Side-chain swaps in a nanobody against a bacterial zinc finger protein

The starting design was a nanobody (VHH) with no reliably predicted way of sitting on its target, a bacterial DNA topoisomerase type IA zinc finger domain-containing protein rich in lysine and arginine. All structures and effects on binding were computed, not measured, and reflect how a structure prediction model judged the interface.

Target: MTETCDKCGGPMKVKRGRFGKFLACANYPQCKSVKPLTTGVACPEPGCTGQLTSRRTKRGKAFYSCSRYPDCKYAIWNKPVKQKCDGCGAPFLVEKYTKAKGAHLACPKCKWEPPKAGEAKP

Starting design: EVQLVESGGGLVQPGGSLRLSCAASGYPVSDAFMGWYRQAPGKGREFVAAILSPSLIDYADSVKGRFTISRDNSKNTVYLQMNSLRAEDTAVYYCAADTLDYGGYDYWGQGTQVTVSS

In silico complex, binder last:
Amino acid sequence: MTETCDKCGGPMKVKRGRFGKFLACANYPQCKSVKPLTTGVACPEPGCTGQLTSRRTKRGKAFYSCSRYPDCKYAIWNKPVKQKCDGCGAPFLVEKYTKAKGAHLACPKCKWEPPKAGEAKP
Amino acid sequence: EVQLVESGGGLVQPGGSLRLSCAASGYPVSDAFMGWYRQAPGKGREFVAAILSPSLIDYADSVKGRFTISRDNSKNTVYLQMNSLRAEDTAVYYCAADTLDYGGYDYWGQGTQVTVSS
């Protein structure tokens, strides 16, 4: 979806910066407007219309917060993935890493984990 | 304008405890990634801890298990509980705010001295 620049009316482009991806006005450098890049994952707070956005702390650690922050204060460390939880119906899973399992997905609410790719279901 | 005022520093013996406070005005502490940094003489500023919410807290490896960051939104104040203090914790401790918008600014307090000495 093409975003429109709030300052000049031109199109927005995805850019990669030192601190992650963001949207920048295509008329750069004449227009230096920027916006956060959302993940496409809806904020799970009841009644919230925002989406989760990728952010970084000052020391570079990634986290994910509602695009309506601070009006909605939902935020998590793990990257959200738009995949419904089969355990409790939650609207997204999160990426995790453990030494024993490597990279995997888990539900942030009920901790359900999908089977690995290629595993037989019941 | 955003102002951050640190307090609670002092002289303490190794193994002792101190609690630092950062009173904020002009911005709700619940709306920012609030942090503590420290600077020893002749060194650069070093990250200590940061909090966005009770579930989003980050610590430097050197202080994990000894220091606890917390906040009281009703007092607009952030705290750093420092236990099991060591001589290498001696520094000026600064409160900082990251306001999370793309045009956001870092705000810094003036610092409070912590000295860990026998």

Numbering runs sequentially along each chain, without an antibody scheme. All swaps were in the binder, whose binding loops are CDR1, CDR2 and CDR3.

Step 1, F33K+S55D, scored below the starting design. It put charges in place of a CDR1 ring and a small CDR2 hydroxyl, but with neither design reliably placed, contacts could not explain the result.

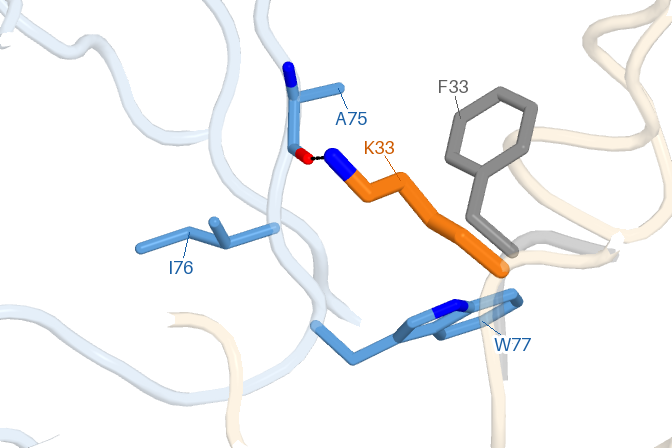
F33K near target A75, I76 and W77, with the old binder overlaid on the new pose, the old side chain gray, the new orange and target residues blue. Throughout, dashed lines are the polar contacts of just the one model drawn; a bond that most other predictions lack is treated as absent in the text.

Step 2, L52F, was predicted to weaken binding. An aromatic ring replaced a branched aliphatic side chain in CDR2, and the pose stayed uncertain.

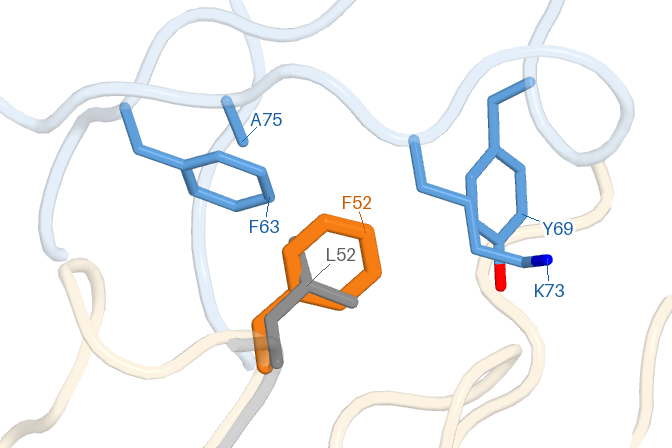
L52F with target F63, Y69, K73 and A75.

In step 3, S55Y+D106R scored below the start. Reversing a CDR3 charge to positive may have suited this basic target poorly, but the bulkier CDR2 residue came with it, and no dependable pose emerged.

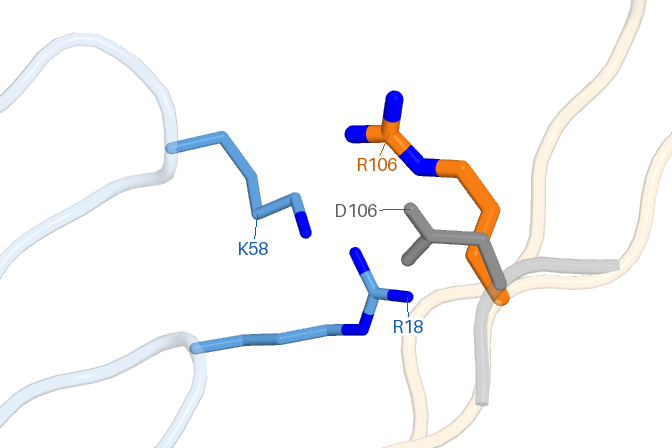
D106R with target R18 and K58, the old binder overlaid on the new pose.

Step 4, D31E+L52Y, was predicted to be damaging. A longer acid in CDR1 and a phenol ring in CDR2 left the nanobody's placement unresolved.

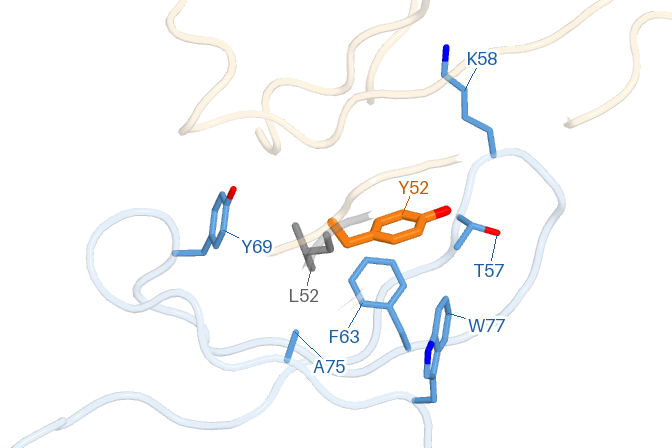
L52Y with target T57, F63, Y69 and W77.

D31Q, in step 5, scored below the start. Trading the acid for an amide possibly cost attraction to the positive target, though there were no trustworthy contacts to check.

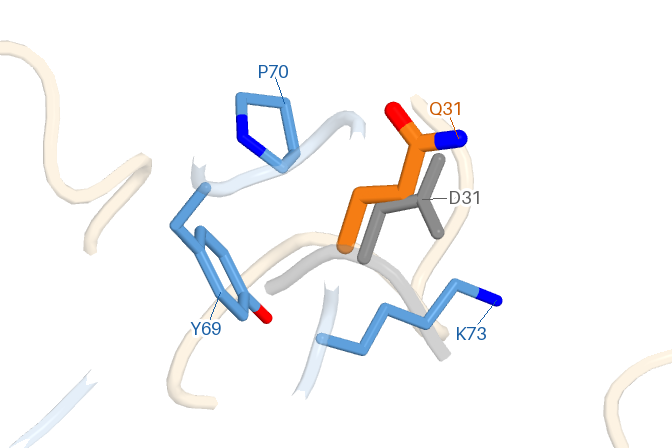
D31Q with target Y69, P70 and K73.

Step 6, D31L+Y102D, was predicted to weaken binding. CDR1 lost an acid while CDR3 gained one at the expense of a ring, again without a settled pose.

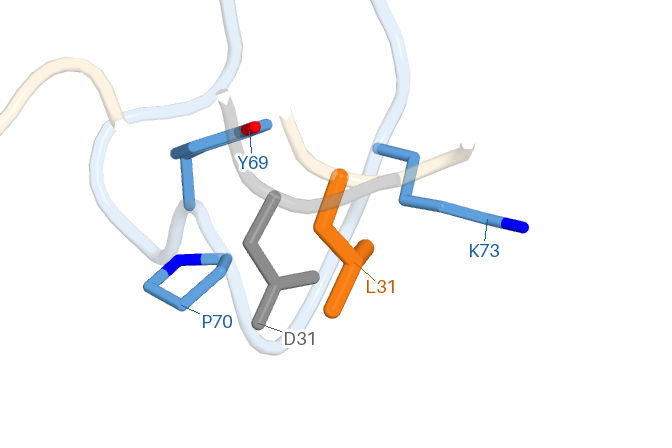
D31L with target Y69, P70 and K73.

Step 7, D58P, scored below the start, which remained the best design so far. Proline removed a CDR2 charge and restricted the backbone, but the uncertain placement left the cause open.

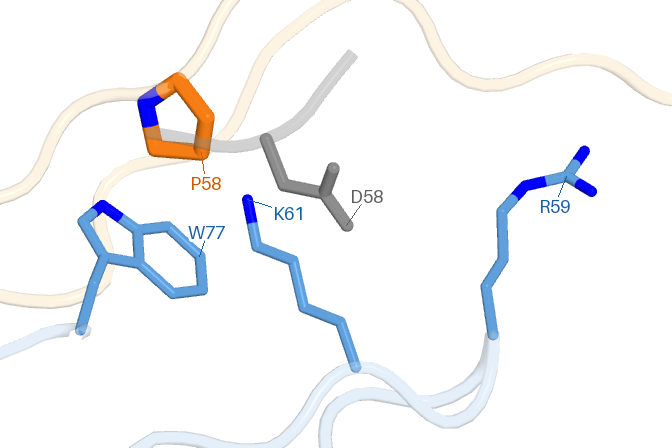
D58P with target R59, K61 and W77.

Step 8, D106N, was predicted to strengthen binding and was carried forward. The nanobody now had a credible pose, with its CDR3 residue N106 resting against target K58. That contact did not explain why a neutral amide should do better than an acid beside a lysine.

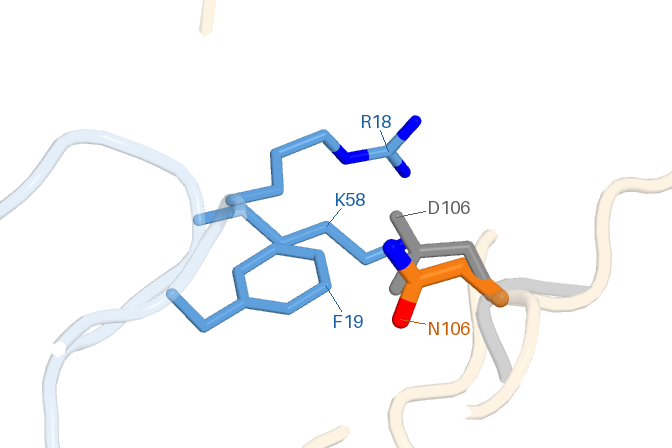
D106N with target R18, F19 and K58, the old binder overlaid on the new pose.

In step 9, F33Y scored far below the best design so far. Binder F33 had nestled against target T57, F63 and W77, and with tyrosine the pose became unreliable. In this arrangement, the largely nonpolar patch may have had no place for an added hydroxyl.

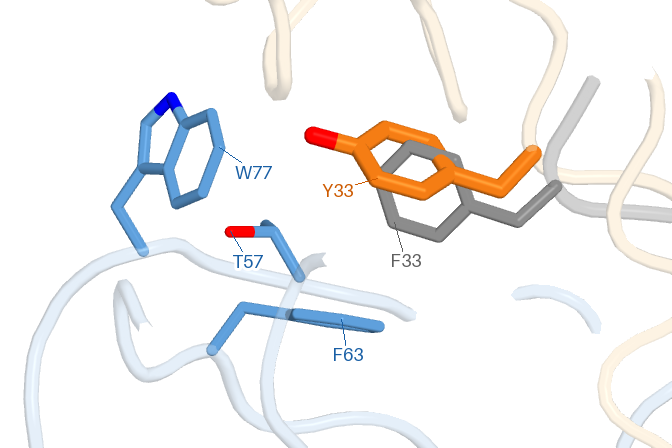
F33Y with target T57, F63 and W77.

Step 10, F33Y+G103Y, scored far above the best design so far, and both swaps were kept. In CDR3, G103 had made no consistent contact, whereas Y103 lay against target F22, Y28 and V34, a hydrophobic surface suited to a broad ring. Binder Y33 met target F19 and T57, leaving F63 and W77. Elsewhere, binder D98 gained a salt bridge to target R18 and contact with F19, binder S55 hydrogen-bonded to the backbone of target A75, and binder N106 left target K58. Since F33Y alone had fared so poorly, G103Y accounted for the turnaround, perhaps by anchoring an arrangement that accommodated Y33.

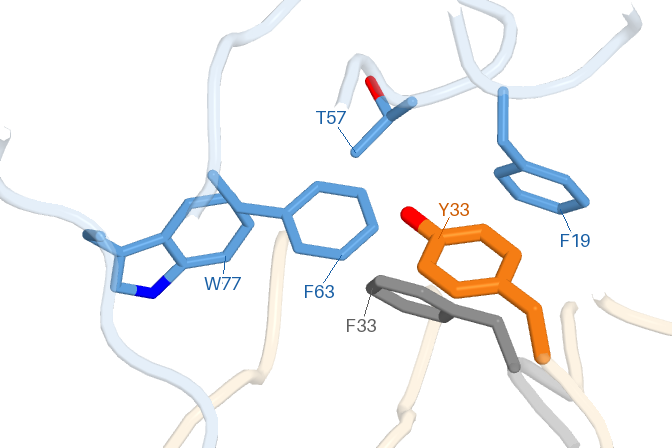
F33Y with target F19, T57, F63 and W77.

Step 11, D31I+D101E, was predicted to be severely damaging. Binder D31 had touched target P70 and formed a salt bridge with K73, while D101 in CDR3 had no regular partner. Afterwards there was no dependable pose. Losing the salt bridge was a plausible cause, though the longer acid at 101 could also have disturbed its loop.

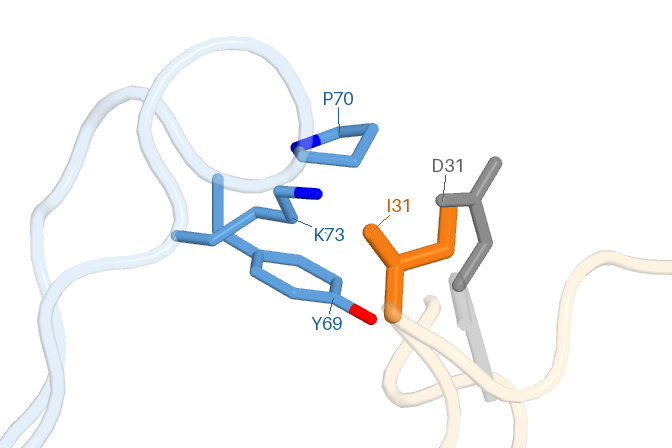
D31I with target Y69, P70 and K73.

In step 12, D31N+L56I scored about level with the best design so far and was not adopted. Binder N31 still touched target P70, with a hydrogen bond to K73 replacing the salt bridge. In CDR2, I56 kept leucine's contacts with target A75, I76 and W77 but lost F63. Binder S55 shifted its hydrogen bond from target A75 to W77, and binder Y103 added a hydrogen bond to target K15 and contact with K32. Gains and losses may have cancelled.

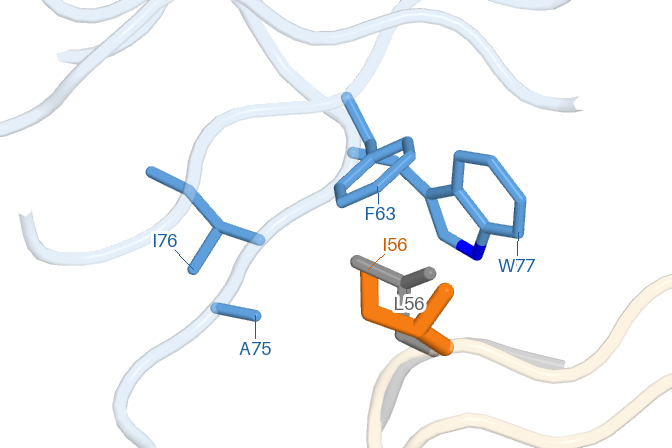
L56I with target F63, A75, I76 and W77.

Step 13, L56I+G104S, was predicted to weaken binding greatly. Binder L56 had covered the hydrophobic patch around target F63 and W77, and G104 in CDR3 had made a backbone hydrogen bond to target R18. The new design could not be placed with confidence. Isoleucine branches nearer the backbone and serine is less flexible than glycine, but neither swap could be singled out.

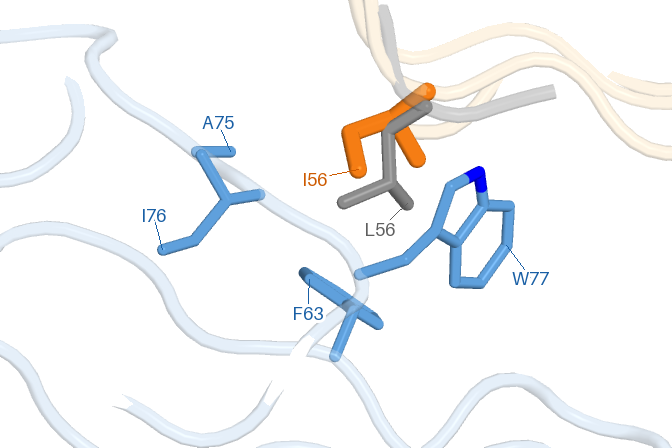
L56I beside target F63, A75, I76 and W77.

Y102F, in step 14, scored far below the best design so far. This CDR3 tyrosine had lain against target F22, V34, P36 and R55, and removing only its hydroxyl left the pose uncertain. The hydroxyl apparently mattered, although those packing contacts did not show why.

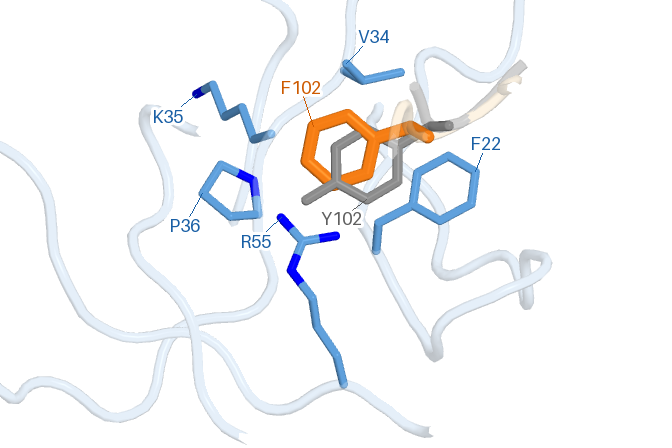
Y102F with target F22, V34, P36 and R55.

Step 15, L52F+N106E, was predicted to be advantageous, and both swaps were carried forward. Binder L52 had touched target F63 and Y69, whereas F52 met T57, F63 and W77, the patch once occupied by binder F33. Binder N106 had only grazed target R18, but E106 formed a salt bridge with target K58. Binder Y103 also reached target K32.

L52F had lowered the starting design's score, so the ring may have needed that patch vacated first. Glutamate may have reached the lysine more easily than the shorter original aspartate. Because the swaps came together, neither could take the credit alone.

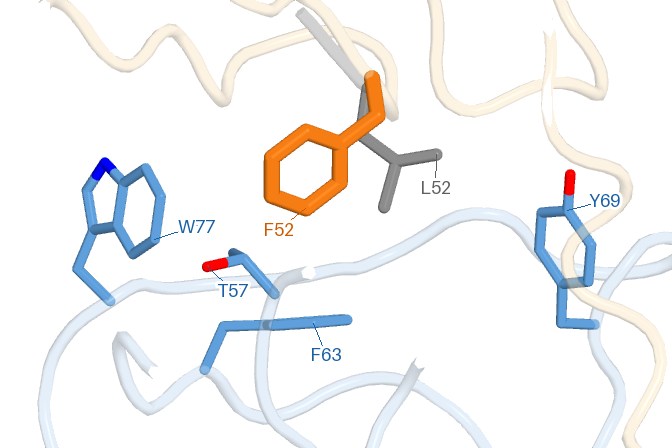
L52F with target T57, F63, Y69 and W77.

Step 16, L56I alone, scored below the best design so far. Isoleucine touched the same target residues as leucine, F63, A75, I76 and W77. However, binder D58 lost its packing against target W77 and binder Y102 against target R55, while CDR1 gained hydrogen bonds to target K58, Y69 and K73. The altered branching may have shifted the wider fit.

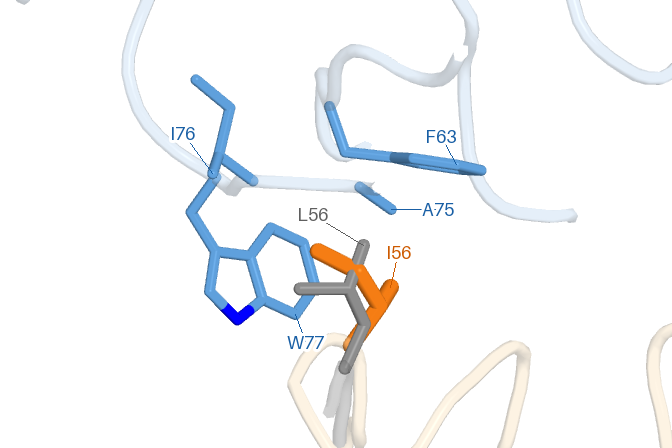
L56I among target F63, A75, I76 and W77.

In step 17, F52L+Y103G was predicted to be highly damaging. These reversions removed one ring from target T57, F63 and W77 and another from target K15, F22, Y28, K32 and V34, leaving no reliable pose. This agreed with an anchoring role for binder Y103, although the loss of F52 may have contributed.

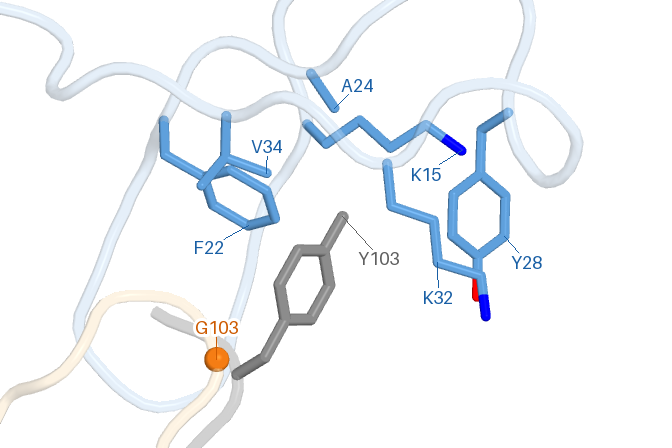
Y103G with target K15, F22, Y28, K32 and V34.

Step 18, S53N+L56I, was predicted to weaken binding. In CDR2, S53 had only brushed target K73 and A75, while N53 hydrogen-bonded to the K73 backbone. Binder S55 gained a backbone hydrogen bond to target W77 and I56 kept leucine's partners, but binder Y102 again lost target R55. The extra hydrogen bonds seemingly did not offset the cost of isoleucine.

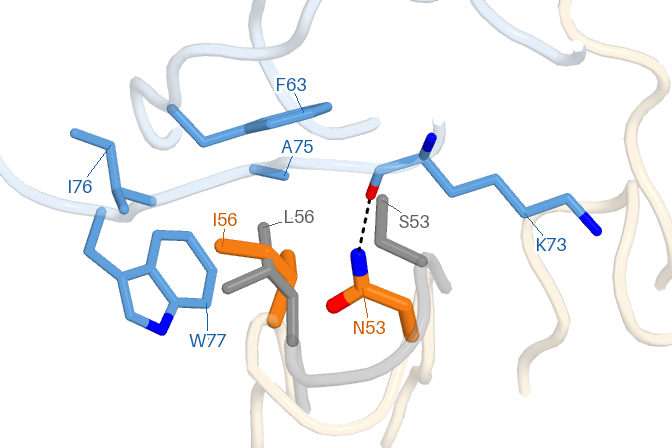
S53N+L56I with target F63, K73, A75, I76 and W77.

Step 19, G104S, was predicted to be tolerated, scoring about the same, and was not kept. Glycine had bonded to target R18 through its backbone; serine also hydrogen-bonded to R18 and touched target F19. Target R18 gained packing from binder D98 and a salt bridge from E106 but lost its backbone hydrogen bond with binder Y105, and binder Y103 lost target K32. Neither swap from step 13 reproduced that steep fall alone, though the background had since changed.

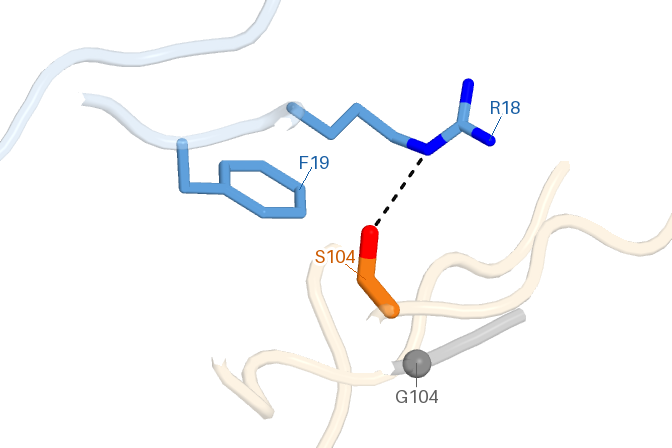
G104S with target R18 and F19.

The best design overall came from step 15 and carried F33Y+L52F+G103Y+D106E relative to the start. It scored far above the starting design, and its interface was predicted with moderate confidence.

Final design: EVQLVESGGGLVQPGGSLRLSCAASGYPVSDAYMGWYRQAPGKGREFVAAIFSPSLIDYADSVKGRFTISRDNSKNTVYLQMNSLRAEDTAVYYCAADTLDYYGYEYWGQGTQVTVSS

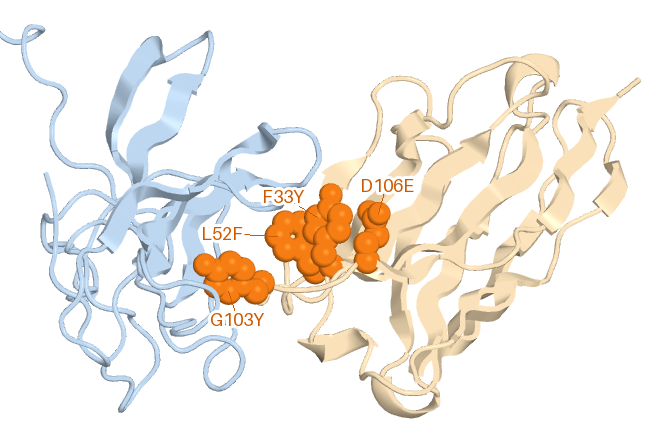
The whole final complex, with the target pale blue, the binder pale orange and side chains that differ from the start as orange spheres.

The predictions favored a binder that covered the target's hydrophobic patches with large side chains. In CDR3, that meant tyrosines at 102 and 103 against the surface around target F22 and V34. In CDR2, it meant leucine at 56 and, in the final setting, phenylalanine at 52 against target F63 and W77. Binder Y33 and L100 covered target F19.

Around those patches, the favored design met positive charge with acids: binder D31 with target K73, D58 with target R59 and K61, D98 with target R18 and K58, and E106 with target K58. A small residue at binder position 104, glycine or serine, kept a hydrogen bond to target R18. The predictions argued against removing the hydroxyl of Y102, using Y33 without Y103, or placing isoleucine at 56 or proline at 58. Designs with a hydrophobic residue at 31 or arginine at 106 also scored lower, though those swaps were only tried alongside others.